Q: A tyrosine on a strand of YedF, a putative sulfur carrier protein from Salmonella typhi, sits among several side chains of an antibody Fv.

The target is: MKNIVPDYRLDMVGEPCPYPAVATLEAMPQLKKGEILEVVSDCPQSINNIPLDARNHGYTVLDIQQDGPTIRYLIQK

The starting antibody is: VH: EVQLVQSGAEVKKPGSSVKVSCKASGYTFTDYNMHWVRQAPGQGLEWIGEIKPEVVMTKYNQKFKDRATLTVDKSTSTAYMELSSLRSEDTAVYYCARSDQEGDSTYFDVWGQGTLVTVSS VL: DIQMTQSPSSVSASVGDRVTITCKASQSIGNNLAWYQQKPGKSPKLLIYKGSNLQSGVPSRFSDSGSGTDFTLTISSLQPEDFATYFCQQDYGKTITFGGGTKVEIK

How should I read the mutants?

A: All structures and binding outcomes here are computed, not measured. H: and L: mark the antibody's heavy and light chains, each numbered sequentially, and unprefixed residues are the target's.

Q: In CDR-H2, H:Lys52 touches Tyr8, while H:Lys59 forms salt bridges with Asp7 and Glu35. Is binding diminished by H:Lys52 to Met with H:Lys59 to Phe?

A: Yes, predicted binding is greatly diminished. No reliable pose emerges, so blaming lost charge pairing is only a guess.

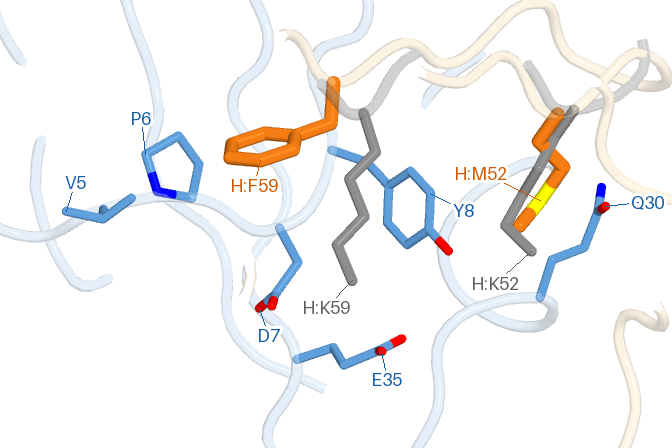
H:Lys52 to Met and H:Lys59 to Phe, with old side chains gray, new ones orange, and target residues including Asp7, Tyr8 and Glu35 blue. The close-ups each come from a single predicted structure, whose polar contacts are dashed; the text counts only contacts that most of the models share.

Q: H:Val55 rests against Leu10 and the helix residues Ala23, Glu26 and Ala27. What happens with H:Val55 to Leu plus H:Lys59 to Phe?

A: Predicted binding goes down. Leucine loses Leu10 and Ala23, and phenylalanine forms neither salt bridge. Either loss could be responsible.

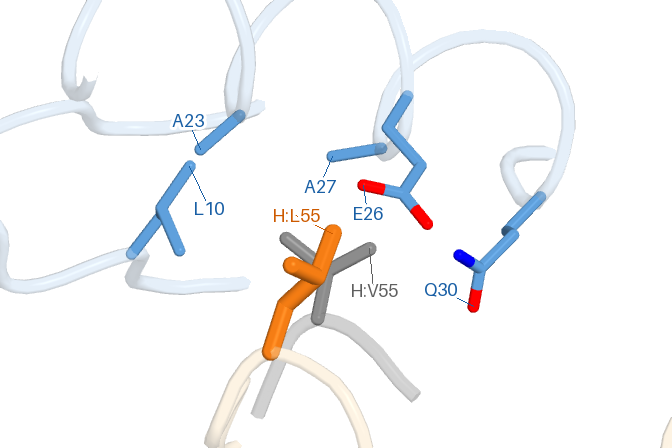
H:Val55 to Leu beside Leu10, Ala23, Glu26 and Ala27.

Q: H:Glu54 only grazes Gln30. If we introduce H:Glu54 to His, should we expect improvement?

A: Yes, improvement is expected, making this the best design so far. Histidine lies against Glu26 and hydrogen-bonds to it, probably suiting that acidic neighbor better than another acid does.

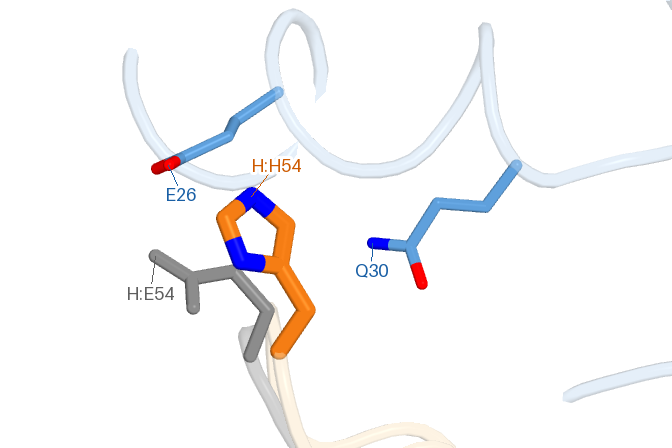
H:Glu54 to His near Glu26 and Gln30.

Q: H:Met57 contacts Tyr8, Leu10, Ala27, Gln30, Leu31 and Leu37, and the backbone of H:Asp104 in CDR-H3 hydrogen-bonds to Lys32. Would adding H:Met57 to Ala and H:Asp104 to Glu make binding worse or better?

A: Neither, as predicted, so they are not kept. Alanine just brushes Arg9, and glutamate retains the Lys32 bond. New hydrogen bonds elsewhere, to Gln30 and Arg9, may offset the lost packing and the loss of H:His54's bond.

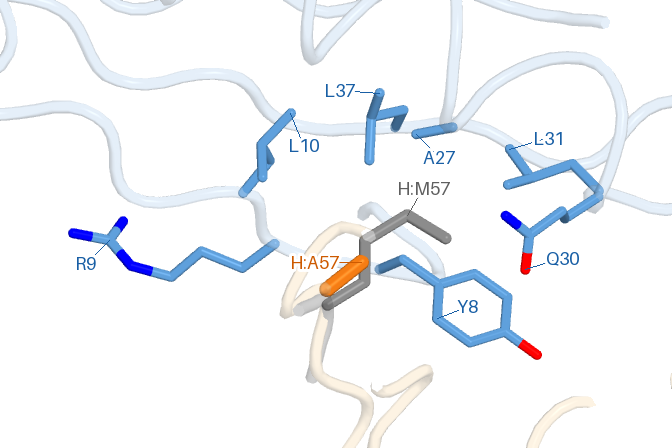
H:Met57 to Ala among Tyr8, Arg9, Leu10 and Leu31.

Q: H:Lys59 now lies along Asp7 and Tyr8, and L:Lys94 in CDR-L3 pairs with Asp7. Is binding diminished by H:Lys59 to Leu with L:Lys94 to Phe?

A: Yes, the prediction is far worse, with no dependable pose. The acidic patch plausibly needs positive charge nearby.

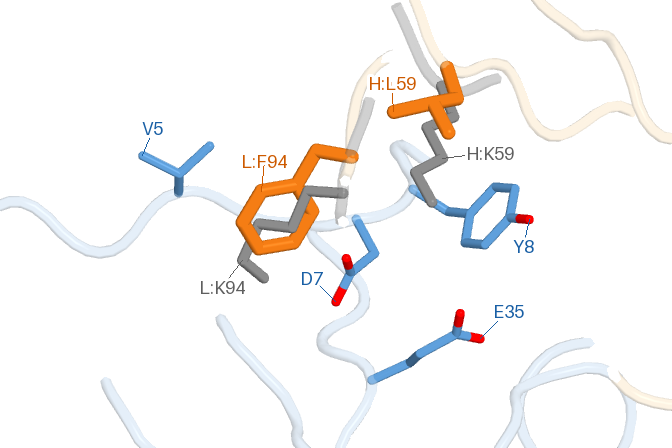
H:Lys59 to Leu and L:Lys94 to Phe near Asp7, Tyr8 and Glu35.

Q: Returning to the methionine between strand and helix and the aspartate by Lys32, what happens with H:Met57 to Trp and H:Asp104 to Gln?

A: Predicted binding falls sharply, and the antibody's placement is uncertain. Tryptophan may be too bulky, though its effect isn't isolated.

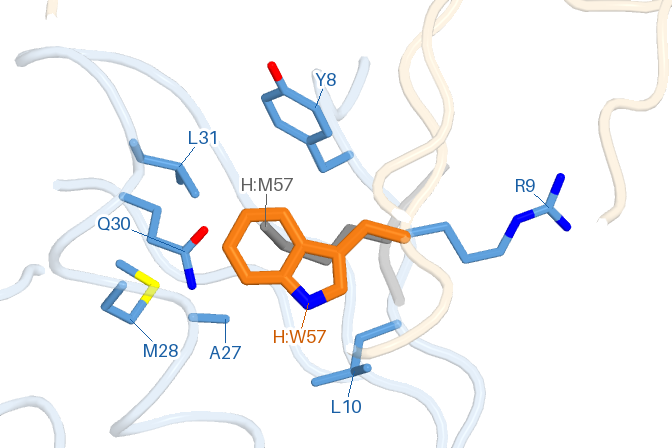
H:Met57 to Trp among Tyr8, Leu10, Ala27 and Leu31.

Q: H:His54 bonds to Glu26, and H:Met57 reaches Leu31 and Leu37. Should we expect improvement from H:His54 to Gly with H:Met57 to Ala?

A: Yes, a slight one is expected, and this becomes the best design so far. Glycine makes no lasting contact and alanine skims Tyr8 and Arg9, but H:Lys52 gains a hydrogen bond to Gln30's backbone. Smaller residues may let the loop settle differently.

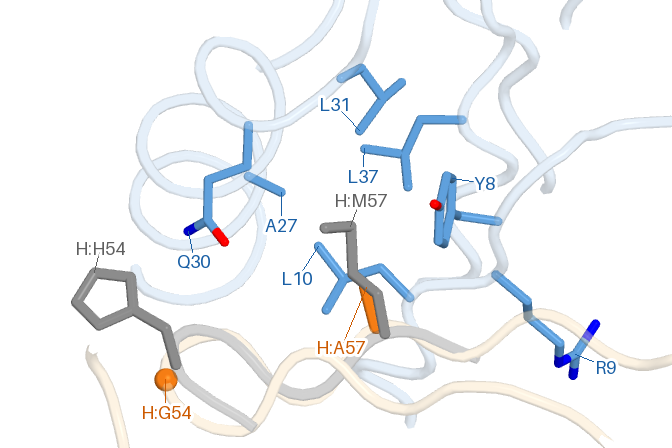
H:His54 to Gly and H:Met57 to Ala, with Tyr8, Arg9 and Gln30.

Q: In this design H:Lys52 touches Tyr8 and Gln30, and H:Lys59 pairs with Glu35. Would H:Lys52 to Met with H:Lys59 to Phe be worse or better here?

A: Worse, by prediction. Methionine adds contact with Ala27, but the Glu35 salt bridge disappears, as does one between L:Asp91 and Lys32. The extra packing apparently cannot compensate.

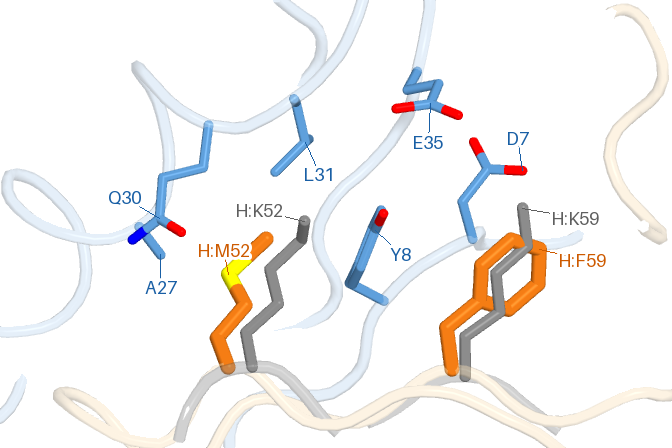
H:Lys52 to Met and H:Lys59 to Phe near Tyr8, Ala27 and Glu35.

Q: H:Thr58 hydrogen-bonds to Arg9, backbone to backbone, next to the lysine that pairs with Glu35. Is binding diminished by H:Thr58 to Glu with H:Lys59 to Tyr?

A: Yes, severely in the model, which finds no trustworthy pose. Both mutations make the loop more negative, which may repel Asp7 and Glu35.

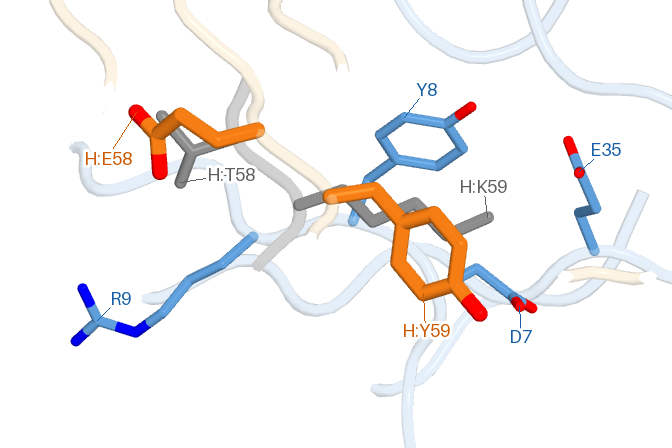
H:Thr58 to Glu and H:Lys59 to Tyr beside Asp7, Arg9 and Glu35.

Q: H:Val55 meets Glu26 and Ala27, while H:Ala57 skims Tyr8 and Arg9. What happens with H:Val55 to Thr and H:Ala57 to Asp?

A: Computed binding drops steeply, leaving no clear pose. Polar groups, especially a charge, are probably costly to bury against this largely hydrophobic surface.

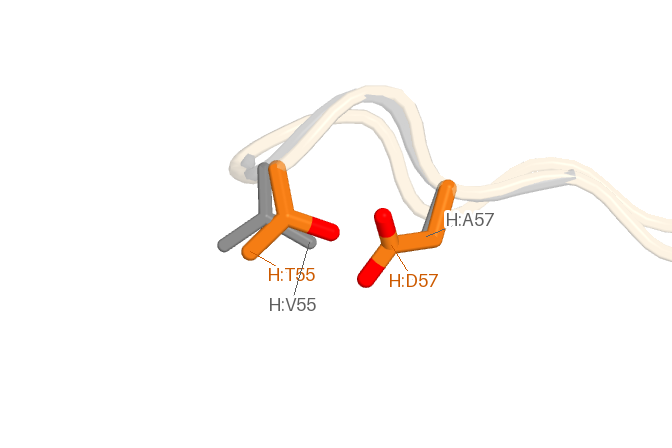
H:Val55 to Thr and H:Ala57 to Asp, with the old binder laid onto the new pose and no target residue close enough to draw.

Q: H:Glu50 touches and hydrogen-bonds to Tyr8, and H:Thr58 holds Arg9's backbone. Should we expect improvement from H:Glu50 to Ile with H:Thr58 to Ile?

A: No, expect no meaningful change, and neither is kept. H:Ile50 still touches Tyr8 and the Arg9 bond survives, suggesting that the hydrogen bond to Tyr8 is dispensable.

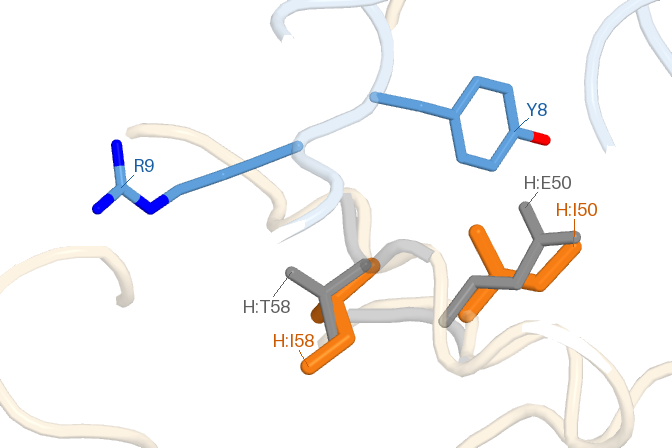
H:Glu50 to Ile and H:Thr58 to Ile beside Tyr8 and Arg9.

Q: Neither H:Tyr107 in CDR-H3 nor L:Tyr92 in CDR-L3 consistently reaches the target. Would H:Tyr107 to Trp with L:Tyr92 to Leu be worse or better?

A: Neither, the prediction says, so the tyrosines stay. Their replacements also lack stable contacts, which probably explains it.

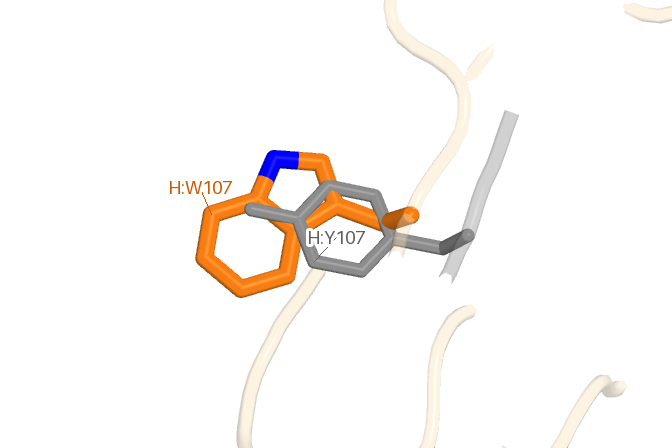
H:Tyr107 to Trp, with no target residue close enough to draw.

Q: H:Lys52 still bonds to Gln30, and H:Lys59 to Glu35. Is binding diminished by H:Lys52 to Leu with H:Lys59 to Tyr?

A: Yes, a large decline is predicted. Leucine stays against Tyr8 and Gln30, but tyrosine hardly engages the target. The Glu35 salt bridge and the light chain's bridges to Asp7 and Lys32 vanish, a likely cause.

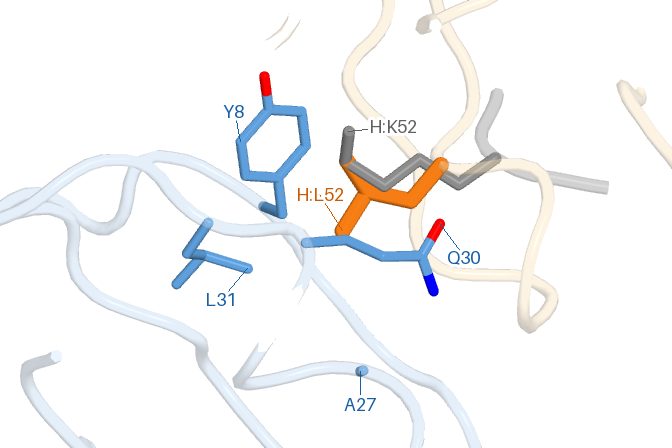
H:Lys52 to Leu near Tyr8, Ala27 and Gln30.

Q: H:Ala57 lightly touches Tyr8 and Arg9, and H:Ser105 grazes Lys32. What happens with H:Ala57 to Tyr and H:Ser105 to Glu?

A: Predicted binding goes far down, without a credible pose. As with tryptophan, a large ring may not fit at H:57, although the glutamate could contribute.

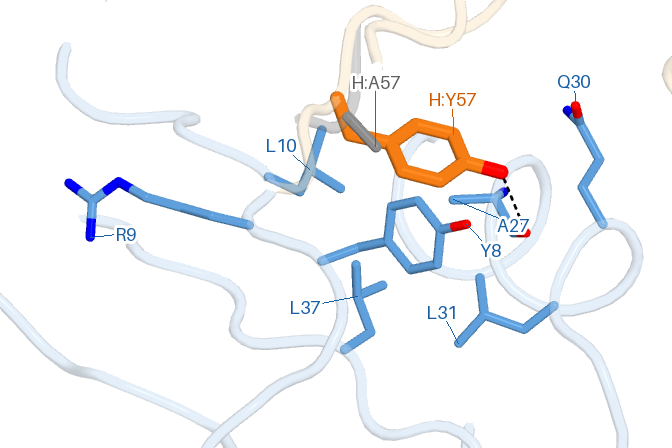
H:Ala57 to Tyr among Tyr8, Leu10, Leu31 and Leu37.

Q: H:Thr58 meets Arg9 through its backbone. If we introduce H:Thr58 to Phe alone, should we expect improvement?

A: No, expect a decline. The backbone bond remains and the ring contacts Arg9 and Asp11, but H:Lys52 loses its Gln30 hydrogen bond and H:Lys59 its Glu35 salt bridge. Accommodating the ring may shift the loop.

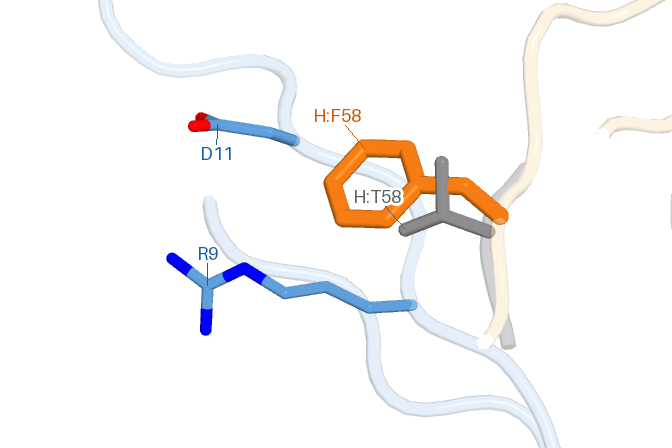
H:Thr58 to Phe beside Arg9 and Asp11.

Q: H:Asp104 makes a backbone hydrogen bond to Lys32. Hypothetically, would H:Asp104 to Gly make binding worse or better?

A: Neither, as modelled, and aspartate stays. Glycine only brushes Lys32, while other contacts come and go. This side chain seems to contribute little.

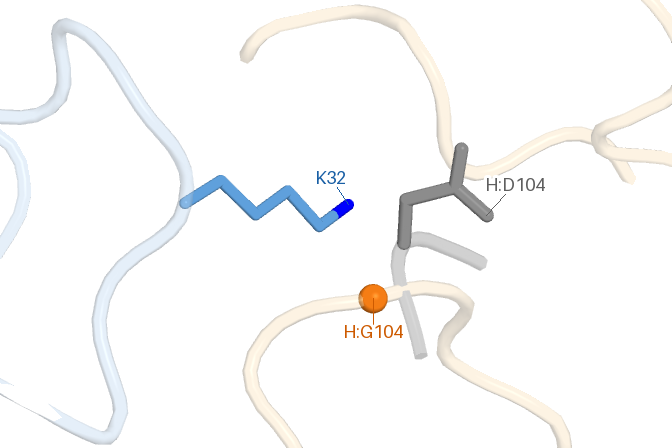
H:Asp104 to Gly near Lys32.

Q: H:Lys52 contacts Tyr8 and Gln30, while H:Gly54 has no regular partner. Is binding diminished by H:Lys52 to Met with H:Gly54 to Ser?

A: No, predicted binding is enhanced, and both are kept. Methionine lies against Tyr8, Ala27 and Gln30, and serine grazes Glu26. H:Asn33 gains a hydrogen bond to Gln30 and H:Val55 trades Ala27 for Leu10 and Ala23, though L:Asp91 loses its salt bridge. Better hydrophobic packing is a plausible reason, but neither mutation is isolated. The result also suggests that H:Phe59 is the liability in the earlier H:Met52 mutants.

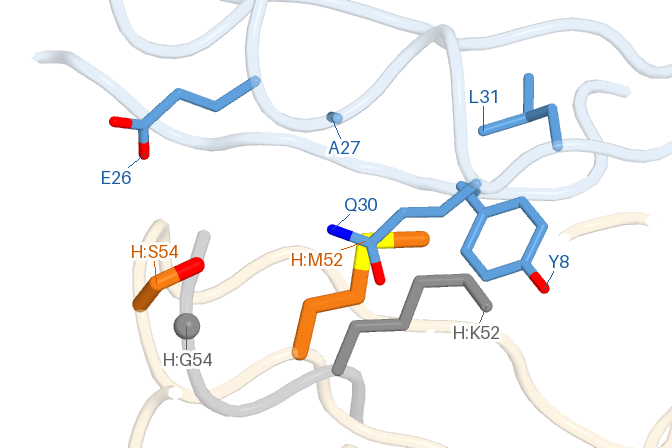
H:Lys52 to Met and H:Gly54 to Ser near Tyr8, Glu26, Ala27 and Gln30.

Q: Which design comes out best overall?

A: That last mutant, which is predicted to bind far better than the start. Its net mutations are H:Lys52 to Met, H:Glu54 to Ser and H:Met57 to Ala.

Its sequence is: VH: EVQLVQSGAEVKKPGSSVKVSCKASGYTFTDYNMHWVRQAPGQGLEWIGEIMPSVVATKYNQKFKDRATLTVDKSTSTAYMELSSLRSEDTAVYYCARSDQEGDSTYFDVWGQGTLVTVSS VL: DIQMTQSPSSVSASVGDRVTITCKASQSIGNNLAWYQQKPGKSPKLLIYKGSNLQSGVPSRFSDSGSGTDFTLTISSLQPEDFATYFCQQDYGKTITFGGGTKVEIK

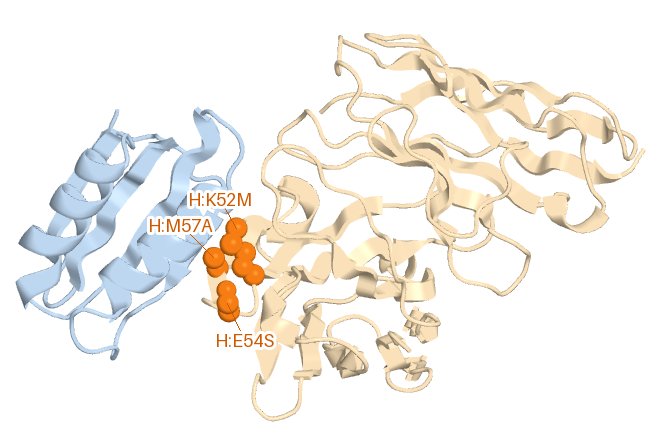
The final complex, with the target pale blue, the binder pale orange and side chains that differ from the start as orange spheres.

Q: What does this target want from a binder?

A: The predictions favor a CDR-H2 that covers Tyr8, Leu10 and the neighboring helix with modest nonpolar side chains: H:Met52, H:Val55 and H:Ala57. H:58 supplies a backbone bond to Arg9, with threonine or isoleucine tolerated, and H:Asn33 gives Gln30 a polar partner. At the acidic patch, they favor H:Lys59 by Glu35 and L:Lys94 by Asp7. Every mutant replacing H:Lys59 fares worse, although each carries a second mutation.

They disfavor glutamate at H:54, near Glu26, and phenylalanine at H:58. Less certainly, since the evidence comes from paired mutations, they also disfavor a large aromatic or an acid at H:57.